# Mutating a minibinder against a Parcubacteria CHAT domain-containing protein

The target was a CHAT domain-containing protein from the Parcubacteria group: MTTKRIVVTRPNHDLTTRYLSYYAGKFSNEVQQKGHSVTDLKNKRACKKYFESIVRKVKPDLIFLNGHGSSNQVCGQDNVAIVRSDDNAKILQDTVTYALSCQAANELGPESVHQGAKAFVGYNTDFIFYTDRDKQTKPHHDEVAKKFLEPATQVPISLLKGNTVSAACNNSRQAFRKNIRKLITSETSKADTALLSTLYWDMTHLVFSGDAKVKI

The starting design was a 64-residue minibinder: MTIDELVKLYQKGKLSKEQVEFLENLLRASQSSNVEVLIPGAGPSTEKQIEDFVKVVKKYKKKK

Structure prediction before any mutation:
């Protein structure tokens, strides 16, 4: 086994980032349990200064960015940008990066690859998920959010297992598809129809720039 | 195409039937007492974009 070096950013300052941070934290635990190295930048450590310092020091194989995003940026704590296409995209050079955020595959992704990233995986539109209003203080009990966030987390999990970028994306899409199939066989309401359409939306907008065959 | 872009096209009547159904399903979910829709968009407009999206789609649907 070649030991991999992983950097995770997981802000936690609102309901959205609480959920993203929970699932990224589970991934960080899996990295450690598999004997790999993870630097887990959570909360206030999910910021540009610490991120840049850690990436330069560690030279990670995989970067997993969590947070609010737009076409040209991914943010950390308190919605402050960590990486921007017009500022510091070069920091992603020589890495595979996955951004669980909105839109970042549109501008940040291609620009990071242009500046030397091996690949950038993300969404070419808004990533959308639902929560159970009764479970929002306890994300680990929220079976509604799990239908979206567990498939989204398959990307870095598959990369850690040695899959190529393209295979990792396909594994995530299959996890979305599995949840869609389960809902179709049990669906009895219009509320489930919205859930299905949004799972399909996320699945079909997961994309990457860079080398389809690269592994971390 | 972002959700904001889809909403603008919805107002202009330029969406496909499938795109209209997607936005209307999303509207129904955003009005639910059981679930909350979350969109991790960057910047100060994320919650406002959801609110504006809901208002625009409801207003357009009522005119039809």
């Amino acid at each position: 086994m070649t030991t991999k070096r992983i950097v995770v950013t997981r802000p936690n300052h609102d309901l959205t980032t609480r959920y993203l941070s929970y699932y990224a934290g589970k991934f960080s635990n899996e990295v450690q349990q598999k004997g790999h190295s993870v630097t887990d930048l959570k909360n206030k450590r999910a910021c540009k200064k610490y991120f840049e310092s850690i990436v330069r020091k560690v030279k990670p194989d995989l970067i997993f960015l969590n947070g609010h995003g737009s076409s040209n940026q991914v943010c950390g704590q308190d919605n402050v940008a960590i990486v921007r296409s017009d500022d510091n995209a070069k920091i992603l050079q020589d890495t595979v990066t996955y951004a669980l955020s909105c839109q970042a595959a549109n501008e940040l992704g291609p620009e990071s690859v242009h500046q030397g990233a091996k690949a950038f995986v993300g969404y070419n539109t808004d990533f959308i998920f639902y929560t159970d209003r009764d479970k929002q203080t306890k994300p680990h009990h929220d079976e509604v959010a799990k239908k979206f966030l567990e498939p989204a987390t398959q990307v870095p999990i598959s990369l850690l297992k040695g899959n190529t970028v393209s295979a990792a994306c396909n594994n995530s899409r299959q996890a979305f598809r599995k949840n869609i199939r389960k809902l179709i066989t049990s669906e009895t309401s219009k509320a489930d129809t919205a859930l299905l359409s949004t799972l399909y939306w996320d699945m079909t907008h997961l994309v990457f720039s860079g080398d389809a065959k690269v592994k971390i | 195409m972002t959700i904001d872009e889809l909403v603008k096209l919805y107002q202009k009547g330029k969406l496909s039937k499938e795109q209209v159904e997607f936005l209307e399903n999303l509207l129904r979910a955003s009005q639910s007492s059981n679930v909350e829709v979350l969109i991790p968009g960057a910047g100060p407009s994320t919650e406002k974009q959801i609110e504006d999206f809901v208002k625009v789609v409801k207003k357009y649907k009522k005119k039809k």

Binder strand 1 paired with the target strand containing F129 and T131. The following binder loop lay beside target H68, G69 and C102, while binder helices 1 and 2 met target I128, A194, S197 and W201. All structures and effects on binding were computed predictions, not measurements. Each step was compared with the reference, the best design up to that point.

## The loop after strand 1

Step 1 introduced G41Y and Q49R, and the result was a predicted improvement in binding. Y41 kept the glycine's backbone hydrogen bond to target H68 and added packing against S70, C102 and Q103. In helix 3, where Q49 had made no steady contact, R49 formed a salt bridge with target D126. The aromatic surface and the charge pair were both plausible contributors, and the variant became the reference.

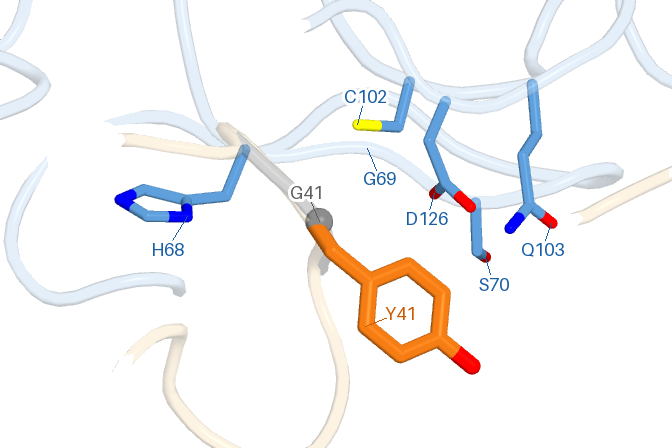
Binder G41Y near target H68, S70, C102 and Q103, with the old side chain gray, the new one orange and target residues blue. In every panel, a dashed line is a polar contact in that particular model; the discussion ignores those that don't recur across predictions.

Step 2 examined N25R and Y41P, and the prediction was greatly reduced binding. In helix 2, R25 retained contact with target A194, reached T193 and hydrogen-bonded to S197. P41, however, lost the tyrosine's packing and its bond to H68, and binder P40 lost its backbone bond to target C102. Proline's constrained backbone may have distorted the loop. Neither mutation was kept.

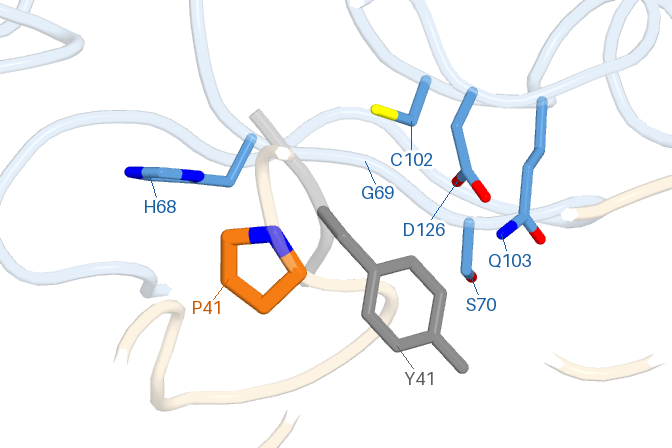
Binder Y41P near target H68, G69 and C102.

## Strand 1 and the helices

In the F22Y and L38E variant of step 3, the predicted interaction was weakened. Y22 in helix 2 packed against target S197 and W201, as phenylalanine had. E38 retained the strand's contacts with target L15, F129 and T131 and added a hydrogen bond to T16. These contacts did not explain the decline, though partly burying a carboxylate or a hydroxyl could have been costly. The reference stood.

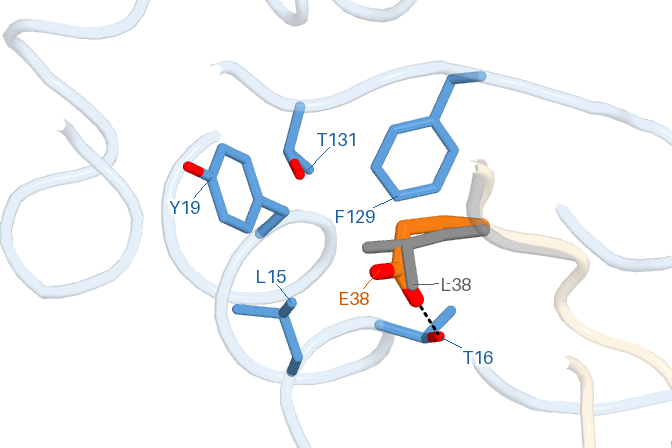
Binder L38E near target L15, T16, F129 and T131.

In step 4, adding I3V, V35A and L38R was expected to make binding little different. The shorter V3 in helix 1 lost target I128 but still held D126, and A35 retained the backbone bond to target R133. R38 preserved the leucine's contacts, probably through its long aliphatic stem, and hydrogen-bonded to target T16. The mutations were not carried forward.

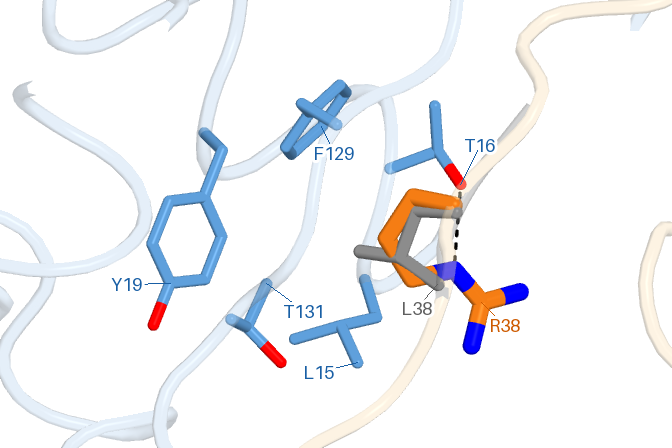
Binder L38R near target L15, T16, F129 and T131.

## The strand and its adjoining loops

Step 5 introduced F22Y, V35P and P40F, which brought a large predicted decline. The variant could not be placed reliably on the target, so its contacts were unknown. In the reference, P40 had nestled against target T16, S101, C102 and F127, with backbone bonds to G69 and C102. A bulky ring there, or proline in strand 1, might have disrupted the fit. The variant was dropped.

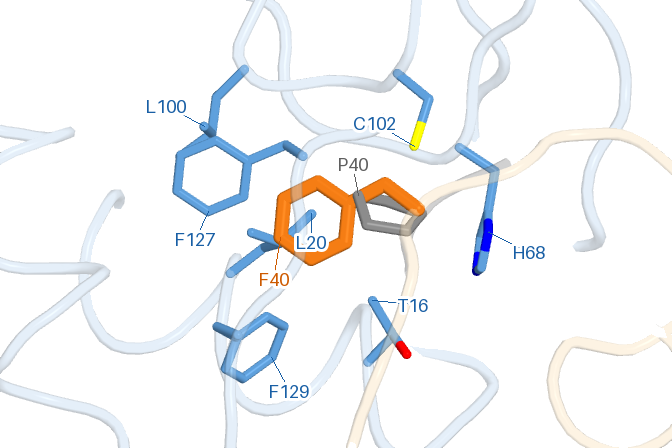
Binder P40F near target T16, L20, C102 and F127.

For L26P and P40M in step 6, the prediction was sharply reduced binding. P26 lost the leucine's packing against target I128 and probably strained helix 2. M40 reached further, to target L20, L100 and F129, but exchanged its backbone bond to C102 for one to F127. The salt bridge from binder R49 also disappeared, suggesting a wider rearrangement. Neither mutation was retained.

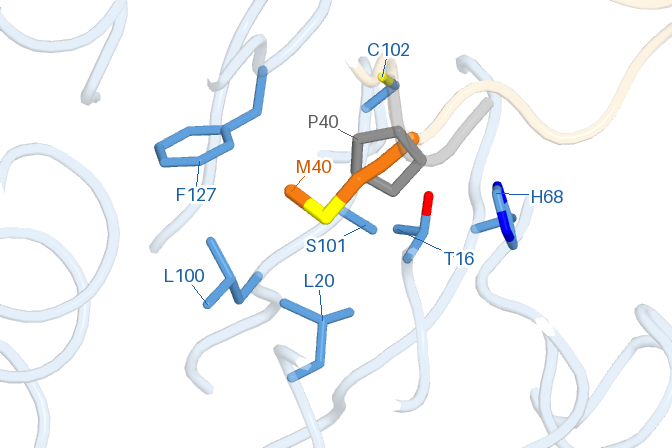
Binder P40M near target L20, L100, C102 and F127.

In the N25G, E36D and R49H variant of step 7, the modelled interaction was weakened. G25 only grazed target A194, where asparagine had packed. The shorter D36 in strand 1 kept the salt bridge to target R133 and the hydrogen bond to Q136, but no longer packed against R133. H49, short and usually uncharged, lost the bridge to target D126. Any of these losses could have mattered, and the reference remained.

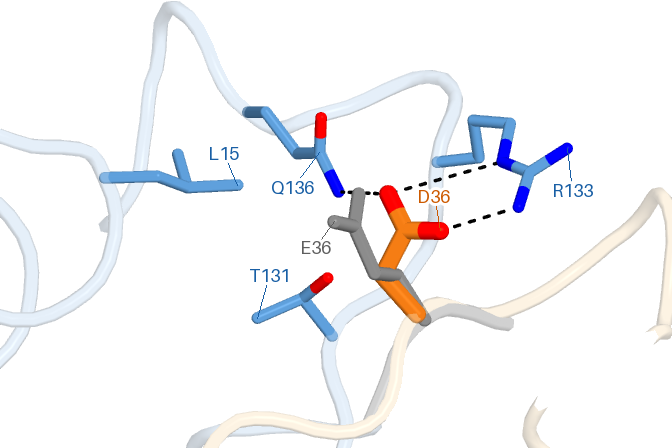
Binder E36D near target T131, R133 and Q136.

Adding L26I and P40R in step 8 was expected to make binding much weaker. I26 made only glancing contact with target I128. R40 kept both of the proline's backbone bonds and extended to target L20, L100 and F129, while binder Y41 lost its packing against S70 and C102. Placing a charge among these hydrophobic residues was probably unfavorable despite the added contact. The variant was set aside.

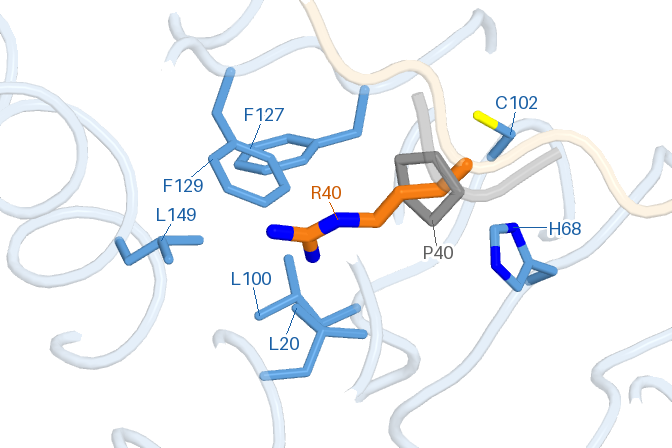
Binder P40R near target L20, L100, F127 and F129.

Step 9 introduced S33G and I39F, yielding a predicted improvement. Like the serine, G33 scarcely reached target R133, and F39 packed against the same target residues as isoleucine, D126 and I128. Elsewhere, binder I3 regained contact with target W201, and binder S32 lost a backbone bond to R133. The contacts offered no clear explanation, although the ring may have filled its space better or glycine may have eased the turn. This variant became the reference.

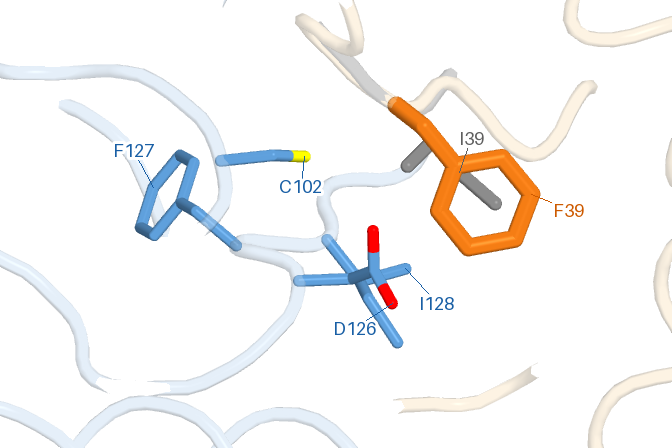
Binder I39F near target D126 and I128.

Step 10 examined F39P and P40G, and the prediction was greatly reduced binding. No dependable bound arrangement emerged. The mutations removed the ring that had rested on target I128 and replaced the rigid proline beside C102 with flexible glycine, which may have left the loop without its shape. Both were discarded.

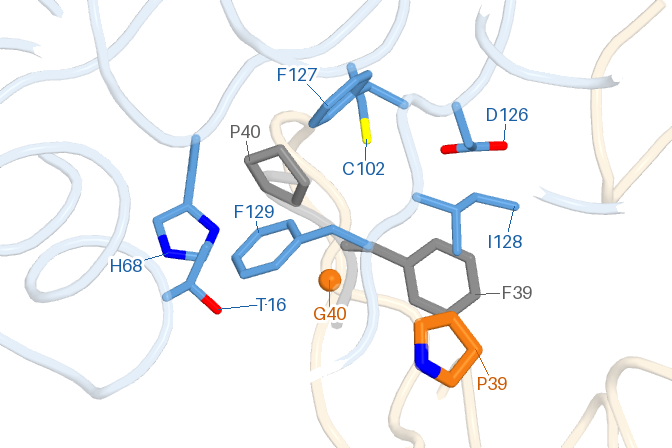
Binder F39P and P40G, laid onto the earlier design's pose, near target C102, D126, F127 and I128.

## Strand 1 and peripheral positions

In the S32W and L38R variant of step 11, the predicted interaction was roughly preserved. At the end of helix 2, neither serine nor tryptophan contacted the target steadily. R38 again retained the leucine's packing and its backbone pairing with target F129, and added a hydrogen bond to T16. The reference was unchanged.

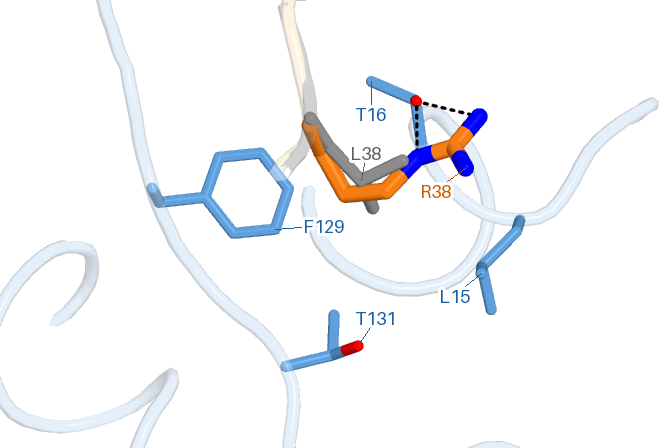
Binder L38R near target L15, T16, F129 and T131.

In step 12, adding M1S and L38N was expected to leave binding about the same. S1 kept the bond to target T125, which ran through the backbone. N38 gave up packing against target L15 and T131 but hydrogen-bonded to T16 and T131. These threonine hydroxyls apparently let a polar side chain substitute for leucine. Neither mutation was adopted.

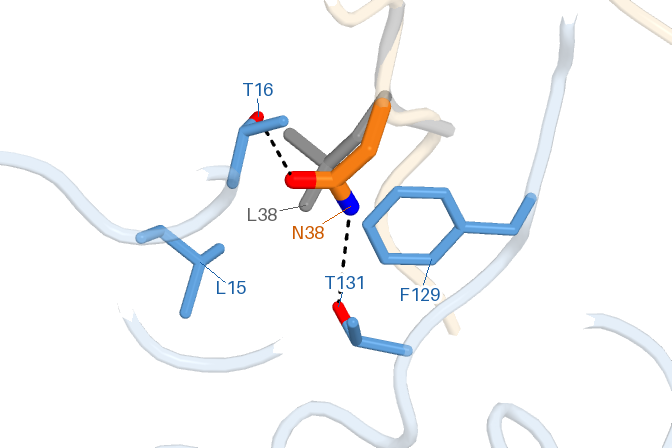
Binder L38N near target L15, T16, F129 and T131.

## The interface loop and its surroundings

Step 13 introduced V35Q, L38A and Y41M, and a large decline in binding was predicted. Q35 lost the valine's packing against target Y130, A38 lost L15 and T131, and M41 lost Q103. All three kept their backbone hydrogen bonds, suggesting that these could not compensate for the reduced side-chain packing. The variant was dropped.

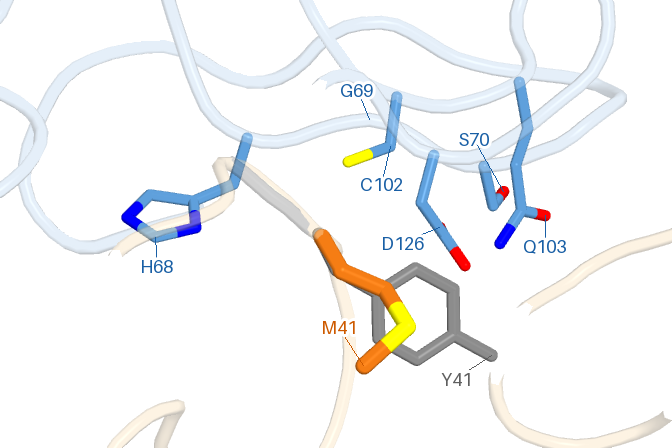
Binder Y41M near target H68, C102 and Q103.

For A42I and R49K in step 14, the prediction was reduced binding. I42 kept the alanine's contacts with target H68, G69 and Q73 and added S70, C75 and N79. K49, although still positive, formed no steady bridge to target D126. Arginine's longer reach may have been needed, or isoleucine may have suited its largely polar surroundings poorly. The reference stood.

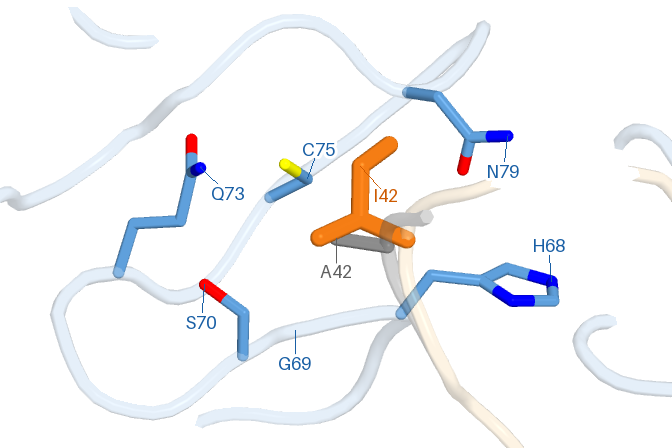
Binder A42I near target G69, Q73, C75 and N79.

In the S16T, N34K and T46S variant of step 15, the modelled interaction was strengthened. Binder position 16 stayed off the interface, K34 kept the asparagine's backbone bond to target R133, and S46 in helix 3 just brushed target T16. Binder L26 and A29 lost packing against target Y130, and binder F39 lost D126. The contacts therefore did not account for the gain, but all three mutations were carried forward.

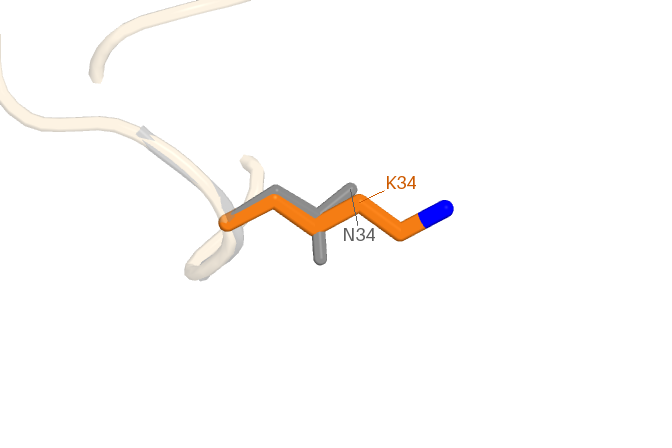
Binder N34K, with no target residue close enough to be drawn.

## The resulting design

The best design came from step 15 and carried S16T, S33G, N34K, I39F, G41Y, T46S and Q49R. It had a confidently modelled interface and was predicted to bind far better than the start.

Its sequence was: MTIDELVKLYQKGKLTKEQVEFLENLLRASQSGKVEVLFPYAGPSSEKRIEDFVKVVKKYKKKK

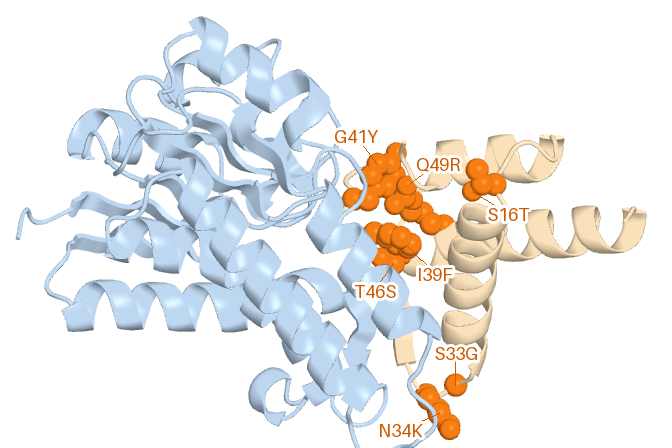
The whole final complex, with the target pale blue, the binder pale orange and side chains differing from the start shown as orange spheres.

## What the predictions favored

Because mutations were always made in groups, preferences at single positions remained inferences. The predictions favored a binder strand paired with target F129 and T131, leading into a closely fitted loop. That loop did best with phenylalanine at 39 against target I128, compact and rigid proline at 40 against C102 and F127, tyrosine at 41 against C102 and Q103, and small alanine at 42 beside G69.

Around this core, the favored design paired binder E36 with target R133 and binder R49 with target D126. Hydrophobic binder residues I3, L6, F22 and L26 covered target I128 and W201. Binder position 38 accepted leucine, arginine or asparagine, whereas variants containing glutamate or alanine there fared worse.

The predictions argued against replacing binder P40, since every variant that did so fell sharply, even with added contacts. They also disfavored new prolines in helix 2, strand 1 or the following loop, and histidine or lysine at position 49, neither of which held the salt bridge to target D126.